The starting design was an 81-residue minibinder that lay with its second and fourth helices against a mostly helical site on a DUF2383 domain-containing protein from an unclassified Marinomonas.

Target: MLQLKPFVPLEDHSQQLLPLLLAAAENECLSSHLYYHLLNDSTVLTPMVVTNLQSALVETNSHHEGMLKSIKRLGGKPRIKSVTTRFSVMKLEPYQLINMLYESDAFLAATYTDICTLTMEYDYQIFDLSYRTLSEKVQHLDQIKPILQSHAKQANKKRETYHDN

Starting design: MKKVSEIKEIEEEMARSHGKGSHRYPAKIYRVLKEIRKENSEEEFNKIIKELIEYFKRLAKSSGDNRRDLVFIIAILERFL

The two are predicted to dock like this:
């Protein structure tokens, strides 16, 4: 099992919290663009999958806004989002988009877990937001995983070539 | 062994709170998990974590009152792996 980040003792909450909030905001922005790109550039999605991804996109945008507000409240400076404009010119296969989305949302779930453990006895306002957001990111991952698994099987079959037997 | 049963006892107390305990029960479980890690080899600890993940996932299927607490507990367990 791969750990995304080792647990860190909570000896100085203020020095650890702001970097996590910044990482969460950046990755919510990334996930938002990946959801948007997948919804607009993929032609093979069932209506139920489209509905679920649209809901996840709305929630992802709300999570991003909440993280920006939390960063500002702590006196931090939100980072510029210049990298996200490049997705509109990239042509990615649906499997690549879904895999990038899964990795981003998995990173977010781990990040919100760390934010929650840092803030649960320190900053209730950020804890409450992060606690609710964690639940939603886990639900997003549960929705993405079957899609990723289905497309992985299709990609492997398409890459197989006939062999002389 | 005693400390794994302590985690299940904390969960049972959380269930009786019907969502009124706030995040106190995940916080208690987190502290006990750190003790279990200190007292066991990495291999035994990972086995305990995997068993606890399955235990809490089963509870999450049937409990609405504590859903956020159960999600957080599972997420904490996954971070220890």
């Amino acid at each position: 099992m791969l750990q995304l980040k080792p647990f860190v003792p909570l000896e100085d909450h203020s020095q650890q919290l702001l970097p996590l909030l910044l990482a969460a905001a950046e990755n919510e922005c990334l996930s938002s663009h990946l959801y948007y790109h997948l919804l607009n550039d993929s032609t093979v999605l069932t209506p139920m999958v489209v509905t679920n991804l649209q809901s996840a996109l709305v929630e992802t945008n709300s999570h991003h806004e909440g993280m920006l507000k939390s960063i500002k409240r702590l006196g931090g400076k939100p980072r510029i989002k210049s990298v996200t404009t490049r997705f509109s010119v990239m042509k990615l296969e649906p499997y690549q988009l879904i895999n990038m989305l899964y990795e981003s949302d998995a990173f977010l779930a781990a990040t919100y877990t760390d934010i929650c453990t840092l803030t649960m006895e320190y900053d209730y306002q950020i804890f409450d937001l992060s606690y609710r957001t964690l639940s939603e990111k886990v639900q997003h991952l549960d929705q993405i995983k079957p899609i990723l698994q289905s497309h992985a099987k299709q990609a492997n079959k398409k890459r197989e070539t006939y062999h002389d037997n | 062994m005693k400390k794994v049963s302590e985690i299940k006892e904390i969960e049972e107390e959380m269930a009786r709170s019907h969502g009124k305990g706030s995040h106190r029960y995940p916080a208690k479980i987190y502290r006990v998990l750190k003790e279990i890690r200190k007292e066991n080899s990495e291999e035994e600890f990972n086995k305990i974590i995997k068993e606890l993940i399955e235990y809490f996932k089963r509870l999450a299927k049937s409990s609405g009152d504590n859903r956020r607490d159960l999600v957080f507990i599972i997420a904490i367990l996954e971070r220890f792996l």

On binder helix 2, H23 and A27 met the target's M120, Y30 touched its F7, and R31 formed a salt bridge with its E121. On helix 4, F72 nestled among the target's C116, T117, M120 and Y131. To one side, binder residues 67 to 69 reached the target's Y131, R132 and S135; to the other, R79 paired with the target's D114.

All structures and binding effects described here were predicted by computation, and none was measured. Each mutant was built on and compared with the template, meaning the best design up to that point. Substitutions always refer to the binder.

## Mutant 1: A27Y

A27Y put a large aromatic ring on helix 2, where alanine had rested against the target's M120. The mutant scored far below the starting design. It could not be placed reliably on the target, so its contacts were unknown; the ring may have been too large for the alanine's space.

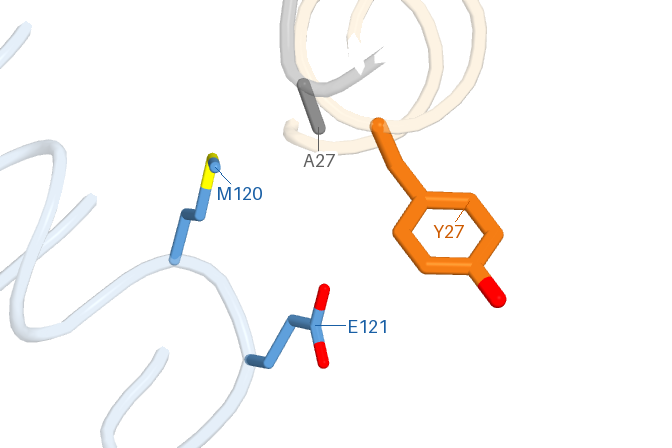
A27Y near the target's M120 and E121, with the old side chain in gray, the new one in orange and target residues in blue. In every panel, a dashed line is a polar contact in that particular model; the text goes by what most predictions agree on, which may be fewer bonds.

## Mutant 2: H23P/A75Q

The binder's H23 had touched the target's M120 and F127 and hydrogen-bonded to the M120 backbone, while A75 had met the target's T113 and L134. Together, H23P and A75Q were predicted to strengthen binding, and this mutant became the template.

The binder settled into a shifted position. Proline gave up the hydrogen bond but kept both neighbors, and the longer glutamine added the target's V138 to the alanine's contacts. That extra reach may have helped, as may proline's rigidity, but neither substitution was tested alone.

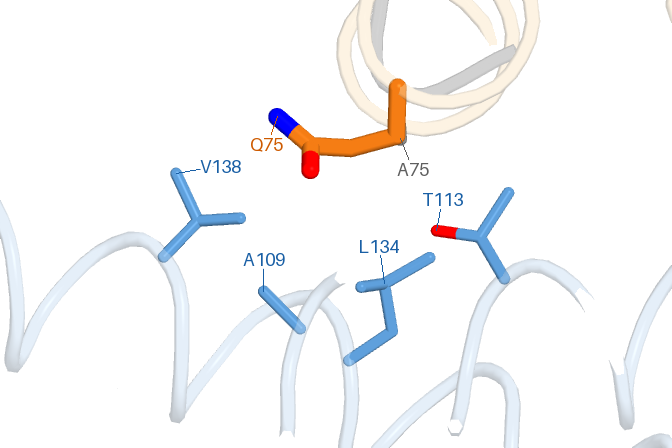
A75Q with the target's A109, T113, L134 and V138.

## Mutant 3: P23M/R68D

P23M replaced the proline beside the target's M120 and F127, and R68D reversed the charge of an arginine lying along the target's Y131 and R132. The pair was expected to hurt, and the template stayed.

Methionine additionally reached the target's Y131. Aspartate lost R132 but stayed against Y131, with a backbone hydrogen bond to it and another hydrogen bond to the target's S135. These added contacts did not explain the decline, which could not be assigned to either substitution.

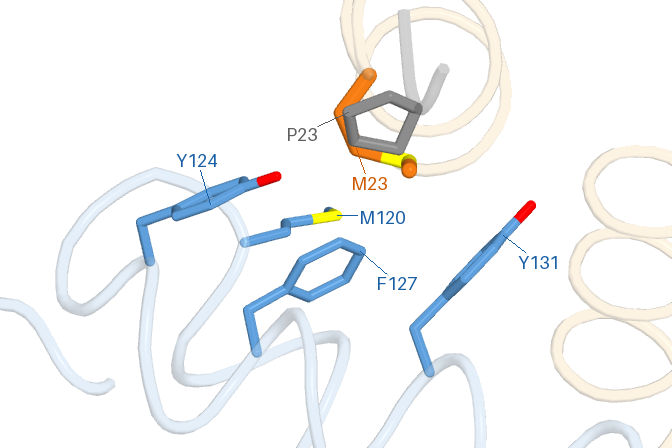
P23M with the target's M120, Y124, F127 and Y131.

## Mutant 4: P23Y/R79G

P23Y again changed the proline next to the target's M120 and F127. R79G removed a side chain that had lain across the target's A110 and T113 and formed a salt bridge with D114. The predicted result was a large destabilization of the complex.

In the altered pose, tyrosine kept the proline's neighbors and hydrogen-bonded to the target's M120 backbone, while glycine made no lasting contact. Losing the salt bridge and placing a flexible residue in a helix were plausible causes, though the tyrosine could have contributed.

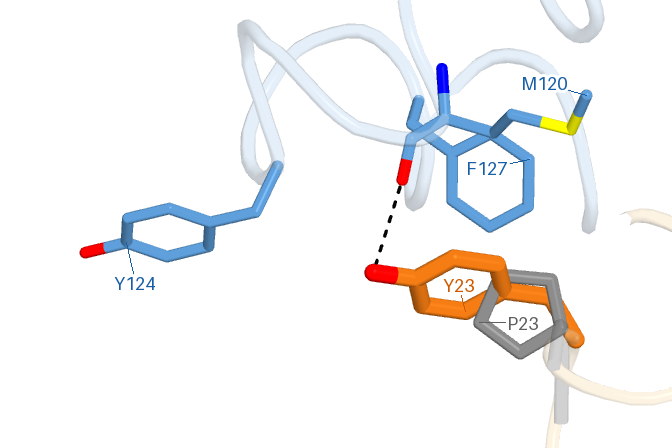
P23Y with the target's M120, Y124 and F127.

## Mutant 5: R68F

R68F exchanged the arginine beside the target's Y131 and R132 for an uncharged ring. It scored below the template.

Phenylalanine touched the target's Y131, L134, S135 and V138, and the binder moved. Its P23 and P26 picked up contacts, but R31 lost its salt bridge to the target's E121, D69 its backbone hydrogen bond to Y131, and V71 its contact with V138. The ring seemed to find nonpolar partners at the expense of interactions elsewhere.

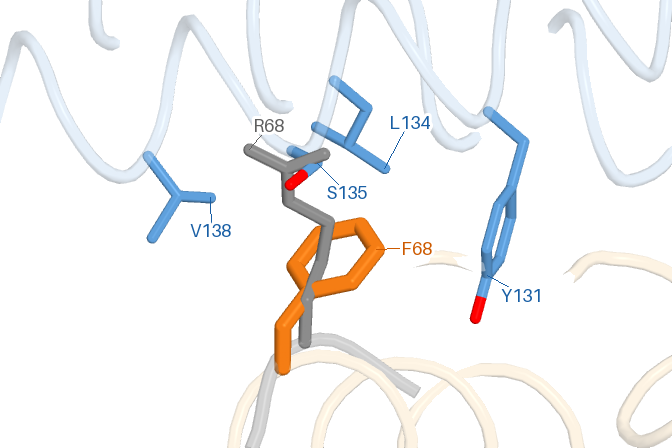
R68F with the target's Y131, L134, S135 and V138, the old binder laid onto the new pose.

## Mutant 6: D69V

The aspartate replaced in D69V, on helix 4, had hydrogen-bonded to the target's Y131 through both its backbone and its side chain. The substitution was predicted to stabilize the complex and joined H23P/A75Q in the template.

Valine kept only the backbone bond. Elsewhere, the binder's P23, A27 and R68 gained contacts with the target's Y124, E121 and S135, respectively. The side-chain bond was evidently dispensable, and removing a charge that is costly to shield from water may have let the surfaces fit more closely.

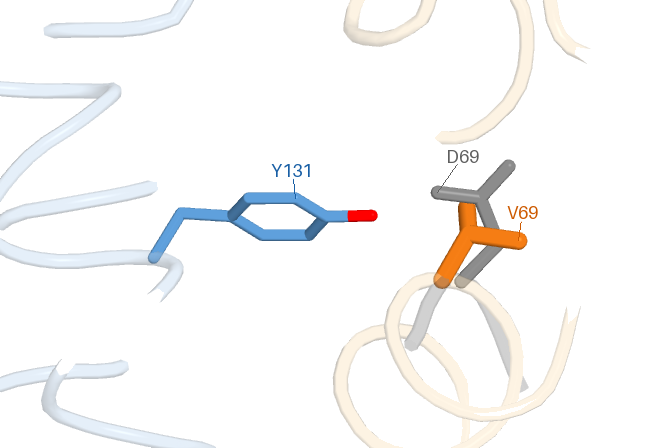
D69V beside the target's Y131.

## Mutant 7: P26V

P26V changed a helix 2 proline that only grazed the target's M120. Binding was predicted to weaken sharply, and no dependable pose emerged. So slight a contact did not account for this; the proline may instead have shaped the helix that presented neighboring residues to the target.

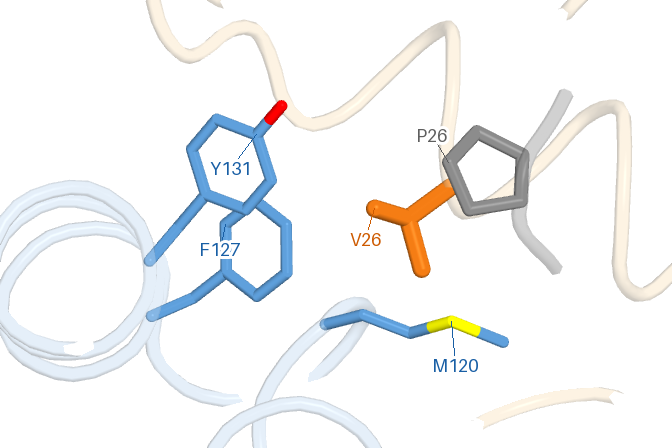
P26V with the target's M120, F127 and Y131.

## Mutant 8: R68F

R68F was next made on the template carrying D69V, where the arginine touched the target's Y131, R132 and S135. This mutant scored far below the template.

The ring met only the target's S135 and V138. As the binder moved, its G21 and P23 engaged the target's Y131, and its R67 formed a salt bridge with D142. However, P23 left the target's M120 and Y124, and A27 left E121. The new contacts apparently could not repay the displacement of helix 2.

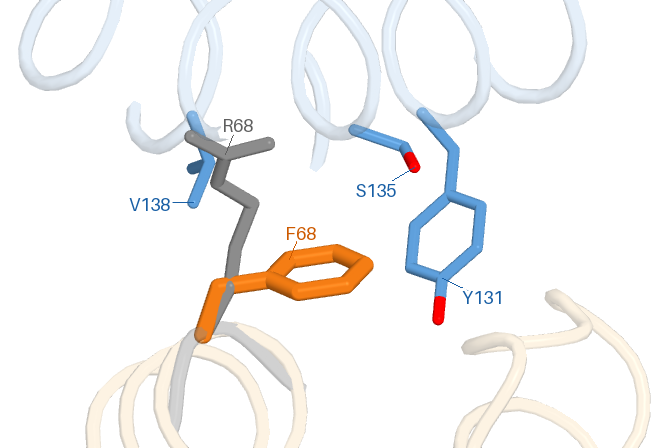
R68F with the target's Y131, S135 and V138, the old binder overlaid on the new pose.

## Mutant 9: Y30F/R68F

Y30F removed the hydroxyl from a tyrosine that by then rested against the target's T117 and M120, while R68F replaced the arginine along Y131, R132 and S135. The combination was expected to hurt badly.

F30 met the target's M120 and E121, and F68 its Y131, L134, S135 and V138. The binder's K34 gained a salt bridge to E121, but helix 2 slipped much as with R68F alone, leaving Y30F's own effect unclear.

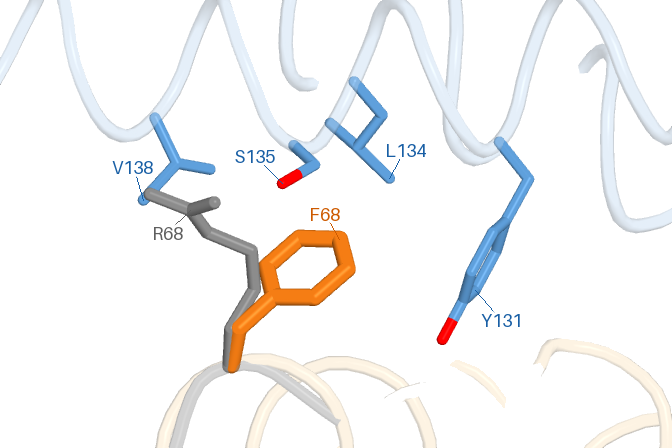
R68F with the target's Y131, L134, S135 and V138, the old binder superimposed on the new pose.

## Mutant 10: A27Y/R68F

A27Y enlarged the alanine touching the target's M120 and E121, and R68F changed the arginine beside Y131, R132 and S135. A large loss of binding strength was predicted.

Y27 kept both of the alanine's neighbors, so a tyrosine could fit here, at least in a shifted pose. F68 again lay along the target from Y131 to V138, while the binder's P23 lost M120 and Y124, and Y30 lost T117. The resemblance to R68F alone suggested a shared cause.

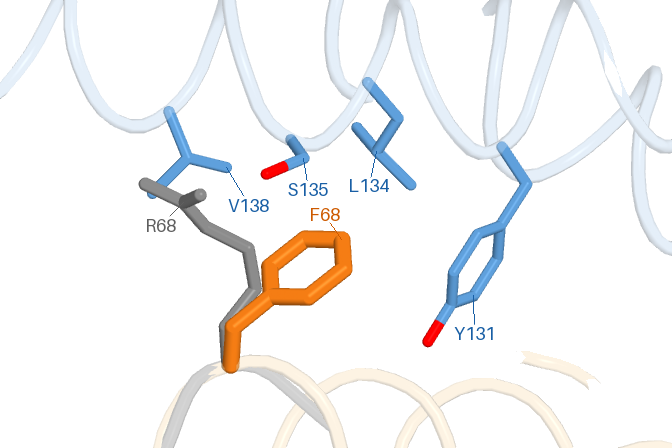
R68F with the target's Y131, L134, S135 and V138, the old binder aligned to the new pose.

## Mutant 11: P26V/I76L

P26V, at the proline brushing the target's M120, was combined with I76L, at a helix 4 isoleucine touching the target's T117. The mutant scored far below the template and had no trustworthy placement. P26V alone had done the same, so little could be learned about the leucine.

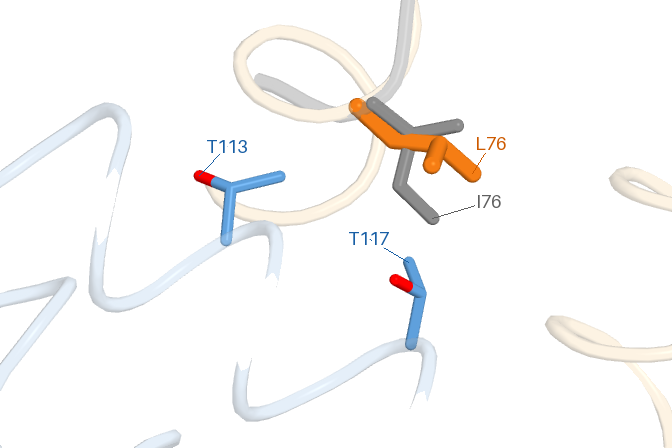
I76L with the target's T113 and T117, the mutant laid onto the earlier design's pose.

## Mutant 12: R68F/R79L

R68F/R79L replaced two arginines, the first beside the target's Y131, R132 and S135, the second against A110 and T113 and paired with D114. This was predicted to destabilize the complex severely. Unlike R68F alone, it yielded no credible pose, hinting that the D114 salt bridge helped hold the binder in place.

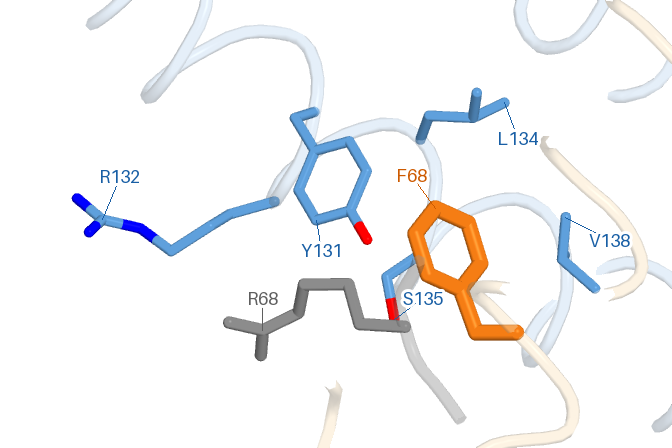
R68F with the target's Y131, R132, L134, S135 and V138.

## Mutant 13: R79L

R79L by itself changed the arginine that touched the target's A110 and T113 and bridged to D114. It was expected to hurt greatly, and the binder's position became uncertain. Leucine could offer nonpolar contact but, like the earlier glycine, could not pair with aspartate, suggesting that arginine's charge and reach mattered.

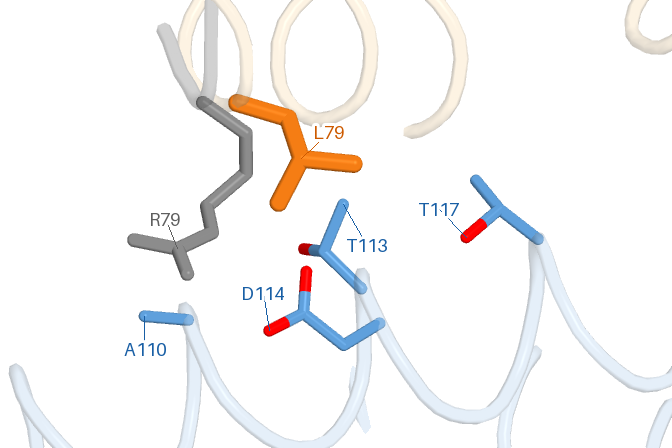
R79L with the target's A110, T113, D114 and T117, the mutant laid onto the earlier design's pose.

## Mutant 14: F72Y

F72Y added a hydroxyl to the central ring, which was enclosed by the target's C116, T117, M120, F127, Y131 and L134. Predicted binding weakened drastically, with no reliable pose. This largely nonpolar pocket probably lacked the room or the hydrogen-bond partner that a hydroxyl needs.

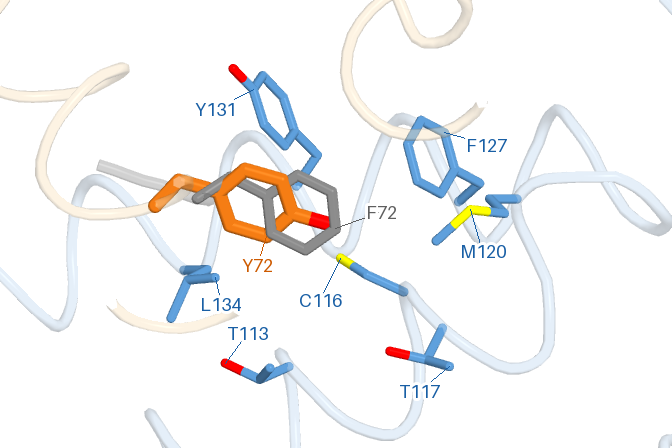
F72Y among the target's T113, C116, T117, M120, F127, Y131 and L134.

## Mutant 15: R24L/R68F

R24L changed a helix 2 arginine with no persistent target contact, and R68F the one along the target's Y131, R132 and S135. The pair scored far below the template.

L24 likewise stayed clear of the target, while F68 met its Y131, L134, S135 and V138. Once more the binder's P23 left M120 and Y124, and A27 left E121, so the shift seen with R68F alone was the likely cause.

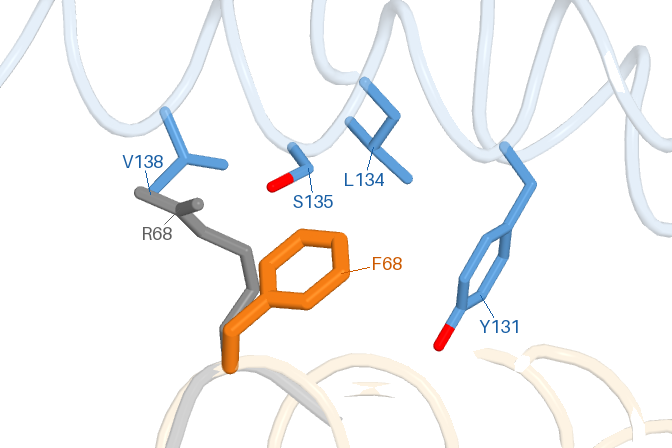
R68F with the target's Y131, L134, S135 and V138, the old binder placed on the new pose.

## The resulting design and what the target favored

The best design was mutant 6, carrying H23P/D69V/A75Q. It scored far above the starting design, and its interface was predicted with confidence.

Final design: MKKVSEIKEIEEEMARSHGKGSPRYPAKIYRVLKEIRKENSEEEFNKIIKELIEYFKRLAKSSGDNRRVLVFIIQILERFL

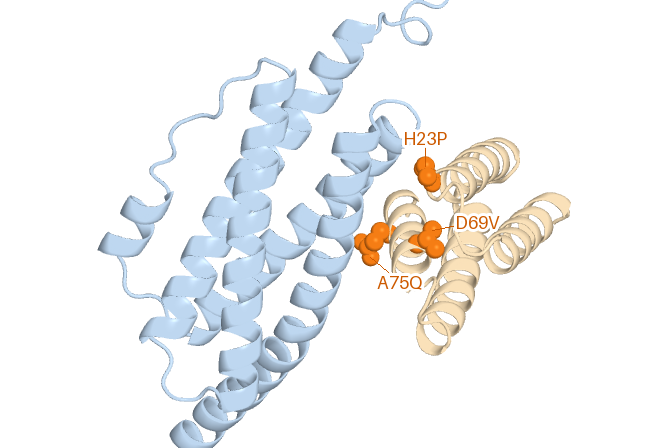
The whole final complex, with the target in pale blue, the binder in pale orange and side chains that differ from the start as orange spheres.

The predictions favored phenylalanine at binder position 72, filling the pocket between the target's M120, Y131 and L134, with V71 and I76 nearby against its V138 and T117. Around this core they favored a long, positive side chain at 79 for the target's D114, and arginine at 68 along its Y131 and R132 despite the like charge. Valine was preferred to aspartate at 69, with the backbone bond to the target's Y131 intact. Proline at 23 and glutamine at 75 were favored as a pair. On helix 2, the best model kept P23, A27 and Y30 around the target's M120, and R31 paired with its E121.

The predictions argued against a hydroxyl on the ring at 72, loss of the charge at 79, valine for the proline at 26 and, less cleanly, a bulky residue at 27. They also consistently disfavored phenylalanine at 68, whose new contacts came with a shifted binder and the loss of existing ones.